# Reading the interface of a minibinder against a Bacteroidota Tr-type G domain

Target, a Tr-type G domain-containing protein from Bacteroidota: MEIIVLEGHSNKGKTTTIGLLHQILLQNGGTSTNKQPLGGDQNDFSDIVVNYKNLKIAIFTMGDNSTSISQAIVQYDSLGCNFFICSLSTGTPKIRAHNRINQYQNTRIQKTLSSQNISENQANNNDANQLFQLI

Starting minibinder, 91 residues: SRRAELDRLLAEVRRTLPPPFDASIERARRRVSDRGDLEQLRRALALPPEHRALALVQFFARFLPDADAPGADEAEIDEEERLIAEFVRAQ

The predicted pose of the binder on its target:
């Protein structure tokens, strides 16, 4: 399983960006199998997307809890997913999550922040397209 | 009552998951606190069998300690990960 990690501070558009990636996958022939909310106050979700390049692509947007991320990696690897796409918040060490991720071929993408020259929407779309190029 | 509904839902979880998950069920019994938690559990149990287990183990993960927290019980987290891997691969 290959792991793609979108890294950045909390509430900087990581969940929205991975949601955009999810839509890009569906627009390119992917099929959502079981999109589920992960609970809490954020719009975090999980899914397995199939049929894109004959891949089984796990999506897990909860990036604030090292235990939850490590467990999701174990779950989706055990299900035979080819890719695991997650977010990781950078406000705390996330030691267990990093240790688990580092057991796999992994790519770390830094969240683009909005500025006077780049809107939030443009930053999120650019990051989503960058993530998509890695699948 | 919310407690009675939780107990009923967790009895159904026990019929869905093997006995090694009893510790996970008891942890959820102690830590479920609001209507949102009950709704997530109800939604997971309403899923087809092939999706139900994944949703339930993701629900249990919410009630484990954060591994980054001081004094976190790494053995509890390790055991849950082991149970998940064994159970999911057997499906």
């Amino acid at each position: 399983m290959e792991i793609i990690v979108l890294e950045g501070h909390s509430n900087k558009g990581k969940t929205t960006t991975i949601g955009l990636l999810h839509q890009i996958l569906l627009q390119n022939g992917g099929t959502s199998t079981n999109k589920q909310p992960l609970g809490g106050d954020q719009n975090d979700f999980s899914d397995i997307v199939v049929n894109y390049k004959n891949l089984k692509i796990a999506i897990f947007t909860m990036g604030d809890n090292s235990t939850s991320i490590s467990q999701a990696i174990v779950q989706y690897d055990s299900l035979g997913c080819n890719f695991f796409i997650c977010s990781l918040s950078t406000g705390t060490p996330k030691i267990r999550a990093h240790n688990r991720i580092n057991q796999y071929q992994n790519t770390r993408i830094q969240k683009t922040l909005s500025s006077q020259n780049i809107s939030e929407n443009q930053a999120n779309n650019n990051d989503a397209n960058q993530l998509f190029q890695l699948i | 009552s919310r407690r009675a509904e939780l107990d009923r839902l967790l009895a159904e979880v026990r019929r869905t998951l093997p006995p090694p998950f009893d510790a996970s069920i008891e942890r959820a019994r102690r830590r479920v606190s609001d209507r949102g938690d009950l709704e997530q559990l109800r939604r997971a149990l309403a899923l087809p069998p092939e999706h139900r287990a994944l949703a339930l183990v993701q629900f249990f993960a919410r009630f484990l300690p954060d591994a980054d927290a001081p004094g976190a019980d790494e053995a509890e987290i390790d055991e849950e990960e082991r149970l998940i891997a064994e159970f999911v691969r057997a499906q």

The site centres on a target helix that presents T67, S70, Q71, V74, Q75, Y76, S78 and L79. On one side lie the target's basic K94, R96 and R100, and on the other its T33 to G40 loop and the strand residue S46. The binder covers this surface with helices 4 and 5 and the loops leading into them. All structures and binding effects here are model predictions, not experimental results.

Each candidate is made from the best design so far, and edited positions always belong to the binder.

## Helix 5 and its neighbours along the target helix

The first candidate changes I to V at position 77, where the helix 5 isoleucine rests against target T67 and R96. It ranks far worse than the starting design. Valine still reaches both residues, while binder E81 loses target V74 and binder D68 gains contacts with target S66, I95 and R96. Removing a methyl group may alter how the helix sits, though the contacts hardly explain so large a drop.

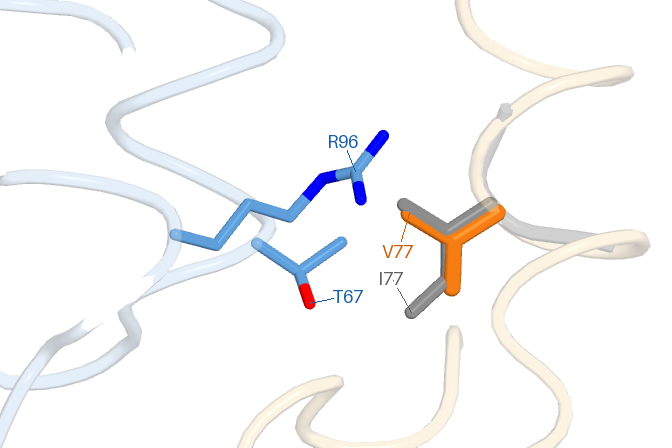
I to V at position 77, with the old side chain in gray, the new one in orange and target T67 and R96 in blue. These views use one predicted model apiece and draw its polar contacts as dashes; the text counts only contacts that most of the models share.

The next candidate pairs L to R at position 64, a loop residue touching target T67, with I to V at position 77, beside target T67 and R96. Predicted binding is weaker than for the starting design. The arginine hydrogen-bonds to target Q71 and the valine keeps only R96, so neither covers T67. That lost packing may matter, but contacts also shift elsewhere, and the pair does less harm than valine alone.

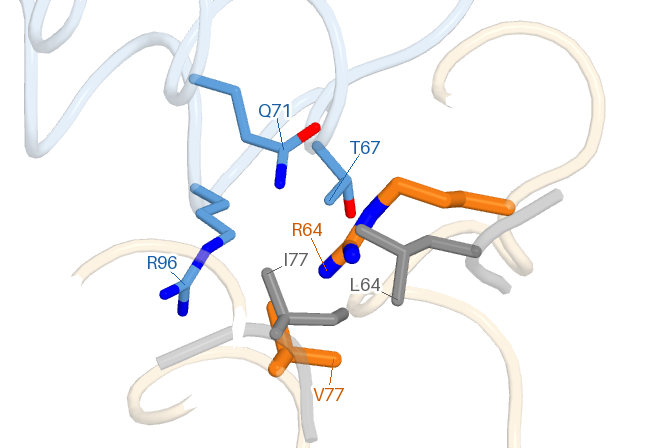
L to R at position 64 and I to V at position 77, with target T67, Q71 and R96.

E to P at position 80 replaces a helix 5 glutamate that only grazes target Q71. By the model, this candidate is far less likely to bind, and no reliable bound arrangement emerges. Proline lacks the backbone NH that helical hydrogen bonding needs, so it probably distorts a helix that supplies much of the interface.

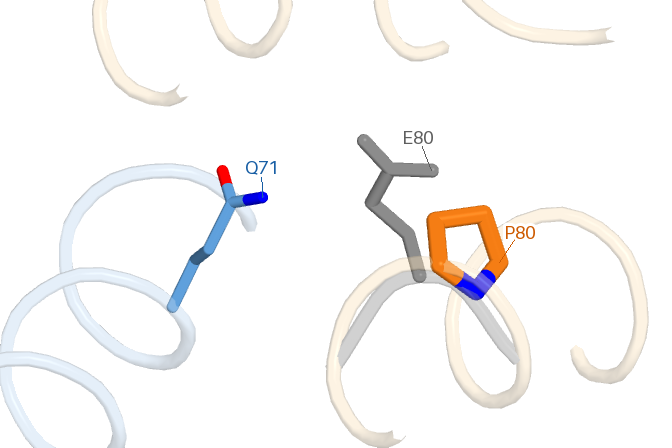
E to P at position 80, near target Q71.

Another candidate combines V to S at position 57, in helix 4, with I to L at position 84, in helix 5. Both original residues lie against target Q75, and the isoleucine also meets Q71. The ranking is essentially unchanged, and neither edit is kept. Serine hydrogen-bonds to Q75, leucine touches only Q71, and binder Q58 loses its own bond to Q75. The gains and losses may simply cancel.

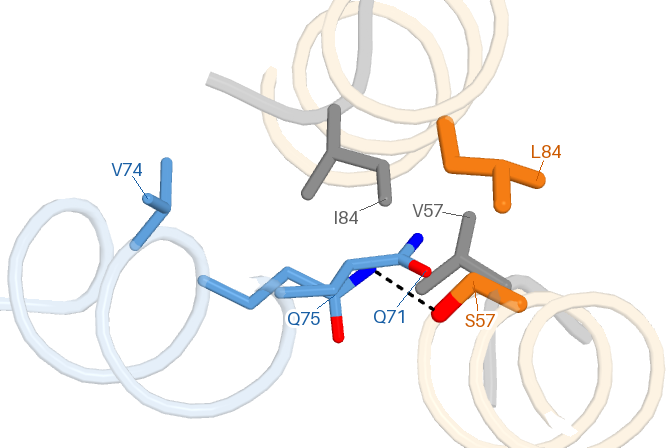
V to S at position 57 and I to L at position 84, with target Q71, V74 and Q75.

Next come E to M at position 81 and V to G at position 88, both in helix 5. The glutamate forms salt bridges with target R96 and R100, hydrogen-bonds to S70 and leans on Q71 and V74, while the valine covers target S78 and L79. The pair underperforms badly in silico, and the model cannot place the binder with confidence. Methionine cannot pair with the arginines' charge, and glycine gives up packing and tends to loosen helices, so either edit could be responsible.

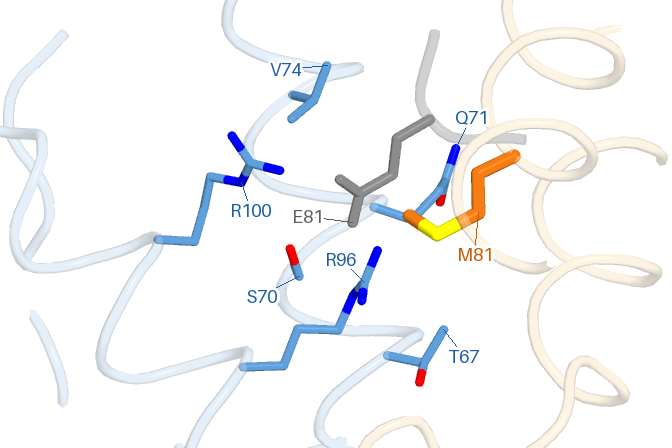
E to M at position 81, among target S70, Q71, V74, R96 and R100.

I to N at position 77 puts a polar amide where isoleucine meets target T67 and R96. This ranks worse than the starting design. Asparagine hydrogen-bonds to T67 and stays against R96. The bond may explain why it costs less than valine, but isoleucine's nonpolar shape apparently fits better than either.

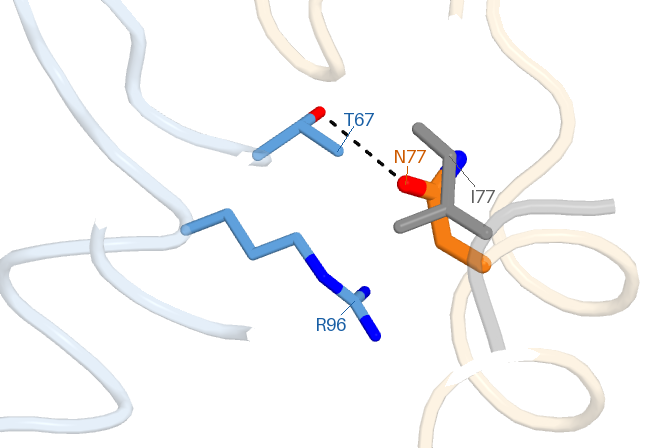
I to N at position 77, with target T67 and R96.

## Helix 4, its flanking loops and the surface around target Q75

L to H at position 47 alters a loop residue resting on target Q36. It comes with A to S at position 61, a helix 4 residue just within reach of target S68 and Q71. Predicted binding stays about level, so the starting design remains the base. Histidine lies against target N34 instead, and serine is as marginal as alanine was. This edge seems able to trade one contact for another.

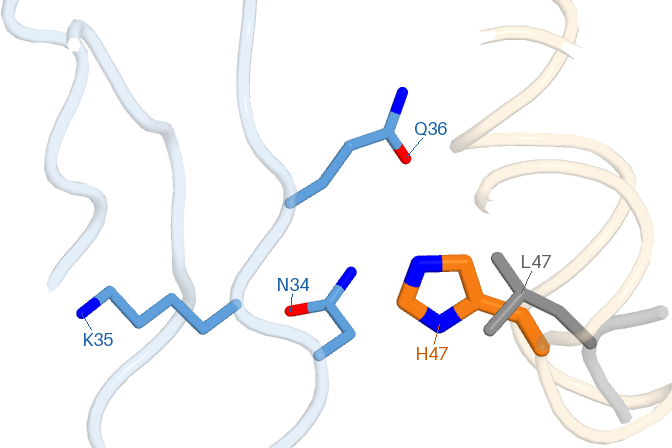
L to H at position 47, beside target N34, K35 and Q36.

V to L at position 57 lengthens the helix 4 side chain that sits on target Q75. The candidate outperforms the starting design in silico and becomes the best design so far. Leucine only brushes target Q71 and Q75, so the contacts do not explain the gain. It favors helices more than valine or serine does, and may steady helix 4.

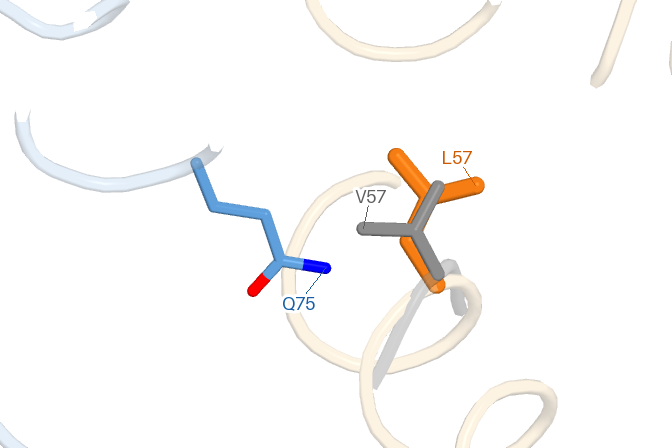
V to L at position 57, next to target Q75.

With binder L57 carried forward, the next edits are D to S at position 68 and I to W at position 84. The loop aspartate hydrogen-bonds to the backbone of target K94 and I95, and the isoleucine contacts target Q71 and Q75. Predicted binding is far weaker, with no trustworthy complex to inspect. Tryptophan may be too bulky, or serine too short to hold the loop against the target, but the pair cannot separate these explanations.

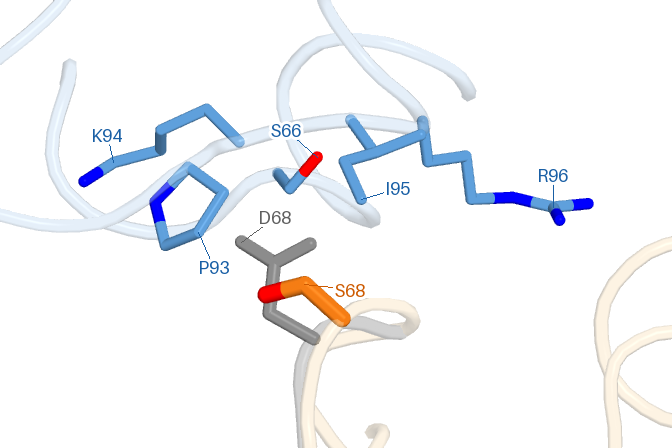
D to S at position 68, with target S66, P93, K94, I95 and R96.

F to M at position 63 changes a helix 4 residue with no consistent target contact, while I to V at position 84 trims the side chain on target Q71 and Q75. This candidate ranks better, and both edits join the best design so far. Methionine also stays off the target, and valine keeps Q75. Binder A61 settles against target Q71, although binder Q58 loses its bond to Q75. A smaller residue at 84 could let the helices seat differently, or methionine could improve internal packing, and neither edit is tested alone.

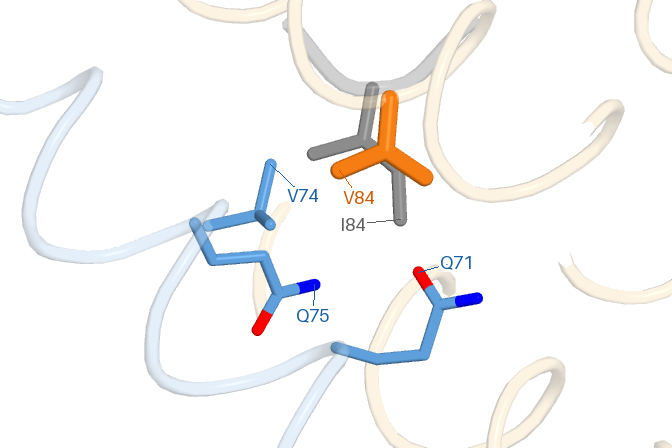
I to V at position 84, with target Q71, V74 and Q75.

## The binder loops and helix 5, facing target Q36, T67 and Q71

The following candidate makes two loop edits, L to A at position 47 and L to R at position 64. The first leucine touches target Q36, and the second now touches both T67 and Q71. The model finds it less likely to bind than the best design so far. Alanine scarcely reaches Q36. Arginine keeps T67, but binder P65 loses its backbone hydrogen bond to that residue and binder I77 loses its packing there. Both candidates with arginine at 64 disturb contacts around T67, although each carries a second edit.

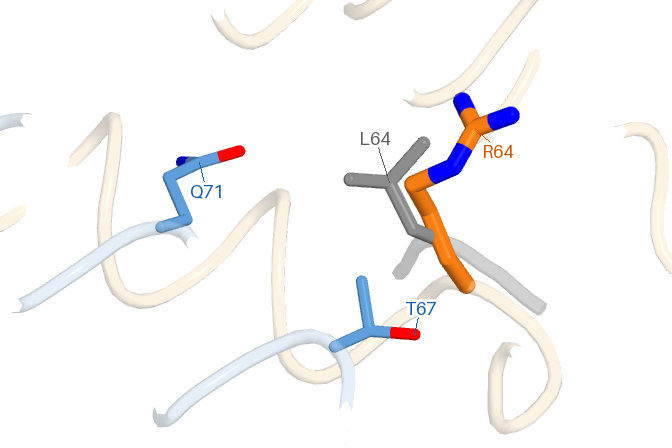
L to R at position 64, with target T67 and Q71.

L to I at position 64 is then combined with I to V at position 77. The leucine lies on target T67 and Q71, and the original isoleucine on T67 and R96, with its backbone bonded to Q71. The result ranks far worse. The new isoleucine keeps only T67, valine retains T67 and R96, and the bond from binder P65 to T67 disappears. Binder E81 again loses target V74, as with valine alone, so the edit at 77 may account for much of the drop.

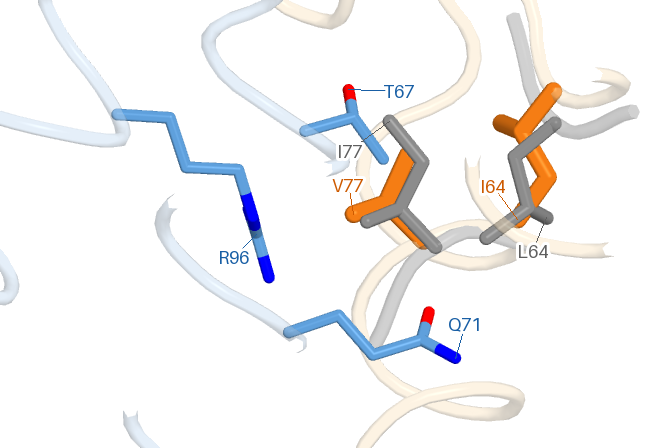
L to I at position 64 and I to V at position 77, with target T67, Q71 and R96.

Next, L to V at position 47 accompanies V to Q at position 84, replacing side chains that rest on target Q36 and Q75 respectively. Predicted binding weakens sharply. Valine still touches Q36, glutamine hydrogen-bonds to Q75, and binder R62 gains a bond to the backbone of target L38. These contacts offer no clear cause, though stripping water from a longer, polar residue at 84 may cost more than its bond returns.

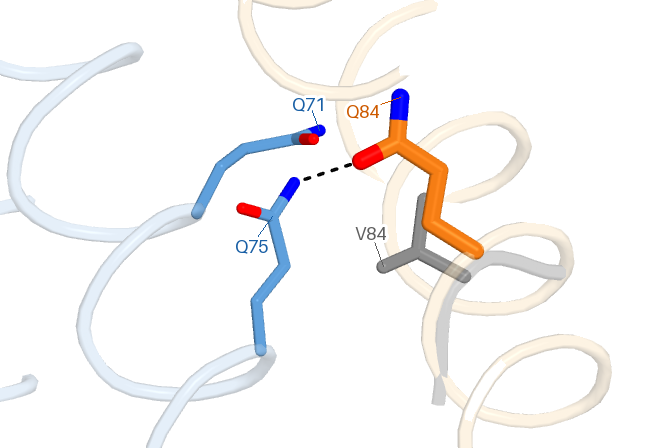
V to Q at position 84, with target Q71 and Q75.

E to D at position 80 keeps the charge but shortens the side chain that skims target Q71. In silico, it underperforms by a wide margin, even though aspartate gains a hydrogen bond to Q71. Like proline, aspartate is a poorer helix former than glutamate, which suggests that this position matters mainly for supporting helix 5.

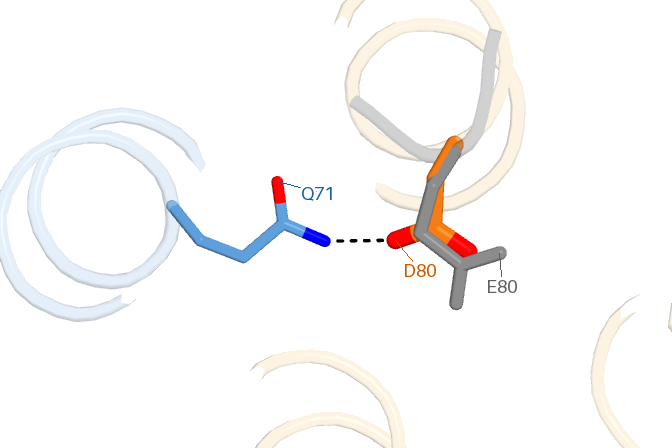
E to D at position 80, near target Q71.

L to S at position 47 places a small hydroxyl side chain where leucine leans on target Q36. The candidate ranks worse. Serine hydrogen-bonds to Q36, and binder Q40, H51 and A55 pick up contacts along the same target loop. Size may count for more than these additions, since the candidates with alanine or valine here also fall back while the one with histidine holds level. Only serine is tested alone, however.

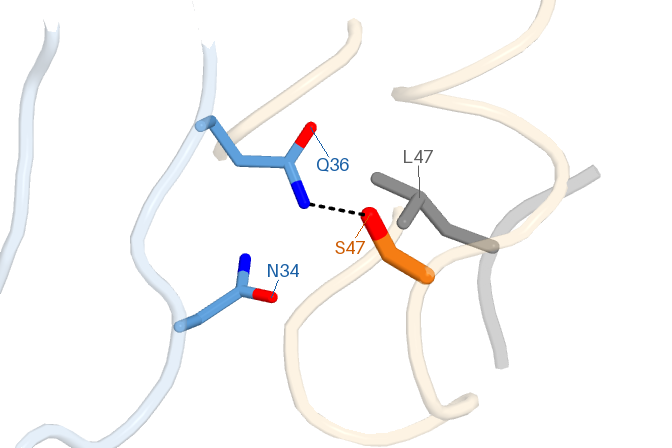
L to S at position 47, beside target N34 and Q36.

## The polar contacts around target Y76 and R96

D to R at position 34 reverses the charge of a loop residue that has no lasting contact with the target. With it comes L to H at position 54, where the helix 4 leucine touches target Q75 and L79. Predicted binding is stronger, and both edits are carried into the best design so far. Histidine lies against target Q75 and Y76 and hydrogen-bonds to both, its backbone also bonds to Q75, and binder L57 closes onto Q75. A ring that can donate and accept hydrogen bonds plausibly suits these amide and phenol partners. The arginine stays clear of the target, but an effect on the binder's fold or charge cannot be excluded.

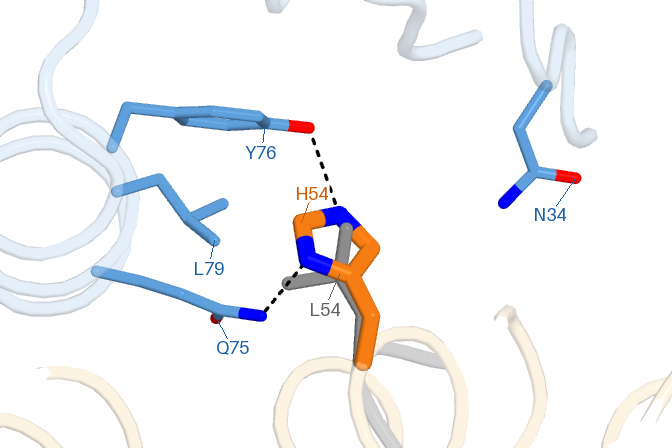
L to H at position 54, with target N34, Q75, Y76 and L79.

The next candidate has Q to L at position 58 and D to Q at position 68. The helix 4 glutamine hydrogen-bonds to target S46 and Y76, and the aspartate to the backbone of target K94. By the model, it is much less likely to bind. Leucine meets target F60, A72 and Q75, the new glutamine touches target P93, and binder H54 loses its bond to Y76 and its backbone bond to Q75. Packing seems a poor substitute for these hydrogen bonds, though each edit's share is unknown.

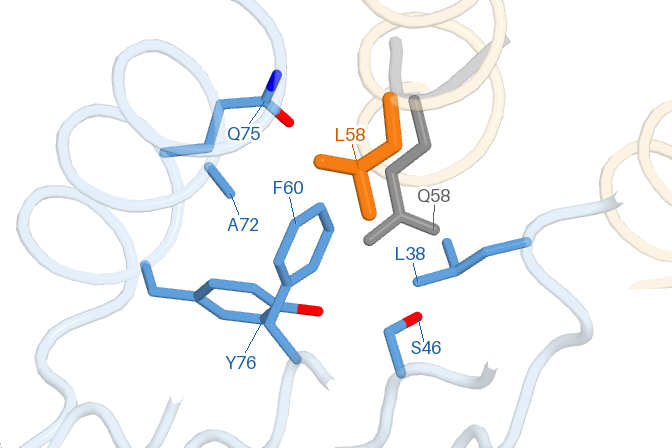
Q to L at position 58, among target S46, F60, A72, Q75 and Y76.

A to Y at position 67 and E to Y at position 81 introduce two aromatic rings. The loop alanine touches target R96 and bonds to T67 through its backbone, while the glutamate pairs with target R96 and R100 and bonds to S70. This candidate ranks far worse. Binder Y67 lies across target S66, T67 and R96, and binder Y81 contacts S70 and Q71 and bonds to the T67 backbone. The salt bridges from 81 vanish, as does the one from binder D78 to R96. Poorer charge pairing is a likely cause, although the ring at 67 may also contribute.

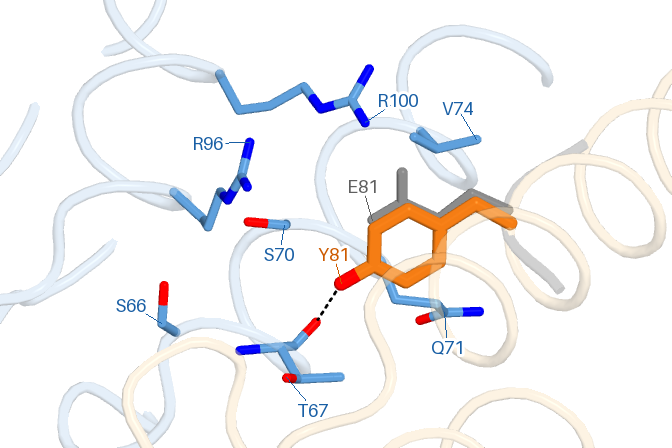
E to Y at position 81, with target T67, S70, Q71, R96 and R100.

H to L at position 54 replaces the histidine bonded to target Q75 and Y76, and V to Q at position 88 replaces the valine on target S78 and L79. The pair underperforms the best design so far in silico. Leucine touches Q75, Y76 and L79 without hydrogen bonds, glutamine meets Q75 and S78, and binder L57 loses its hold on target Q71 and Q75. Since binder R34 is still present, this fits a useful role for the histidine, but the edit at 88 prevents a clean conclusion.

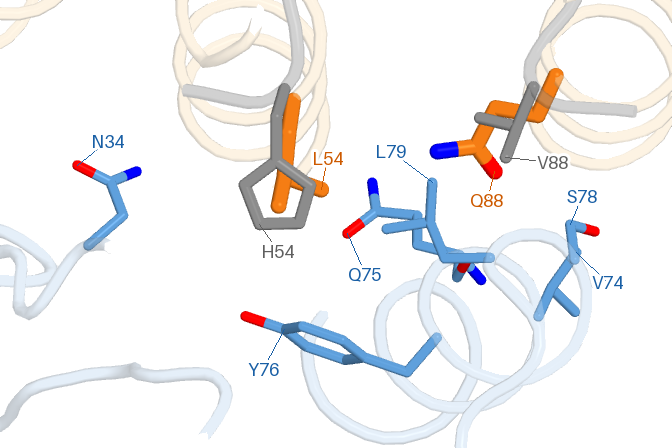
H to L at position 54 and V to Q at position 88, with target Q75, Y76, S78 and L79.

## The whole interface

The best design overall carries D to R at position 34, L to H at position 54, V to L at position 57, F to M at position 63 and I to V at position 84. It ranks far better than the starting design, and its interface is predicted with confidence.

Final sequence: SRRAELDRLLAEVRRTLPPPFDASIERARRRVSRRGDLEQLRRALALPPEHRAHALLQFFARMLPDADAPGADEAEIDEEERLVAEFVRAQ

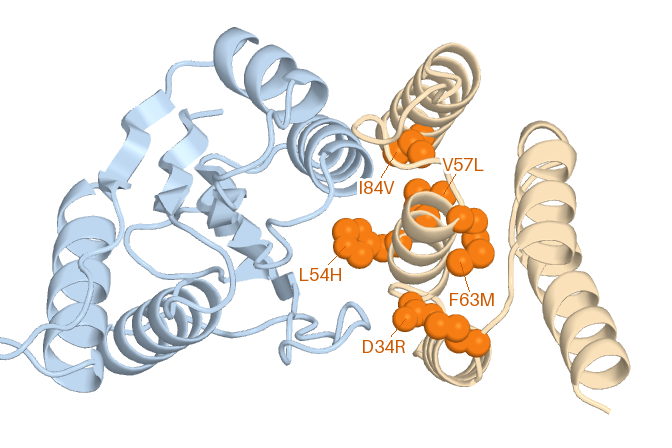
The final complex, with the target in pale blue, the binder in pale orange and side chains that differ from the start as orange spheres.

The predictions favor a binder that meets target R96 with acidic side chains at 74, 78 and 81, with binder E81 also reaching target R100 and S70. Beside them, they favor isoleucine at 77 and leucine at 64 against target T67, backbone hydrogen bonds from 65 and 67 to the same threonine, and aspartate at 68 against the backbone of target K94.

Around target Q75 and Y76, the preferred combination is histidine at 54 and glutamine at 58 for hydrogen bonding, leucine at 57, and compact nonpolar residues at 84 and 88 along the target helix. A leucine-sized side chain suits position 47, and glutamate suits position 80, probably by supporting the helix. The preferences at 47, 57, 77 and 80 have single edits behind them, while the rest are inferred from paired edits or modelled contacts.

The predictions argue against removing the charge at 81, shrinking 47 or 77, putting poor helix formers at 80, and, less directly, placing tryptophan or glutamine at 84. They also give no reason to keep an edit just because it adds a hydrogen bond, since binder S47, N77 and D80 each make one and each weakens predicted binding.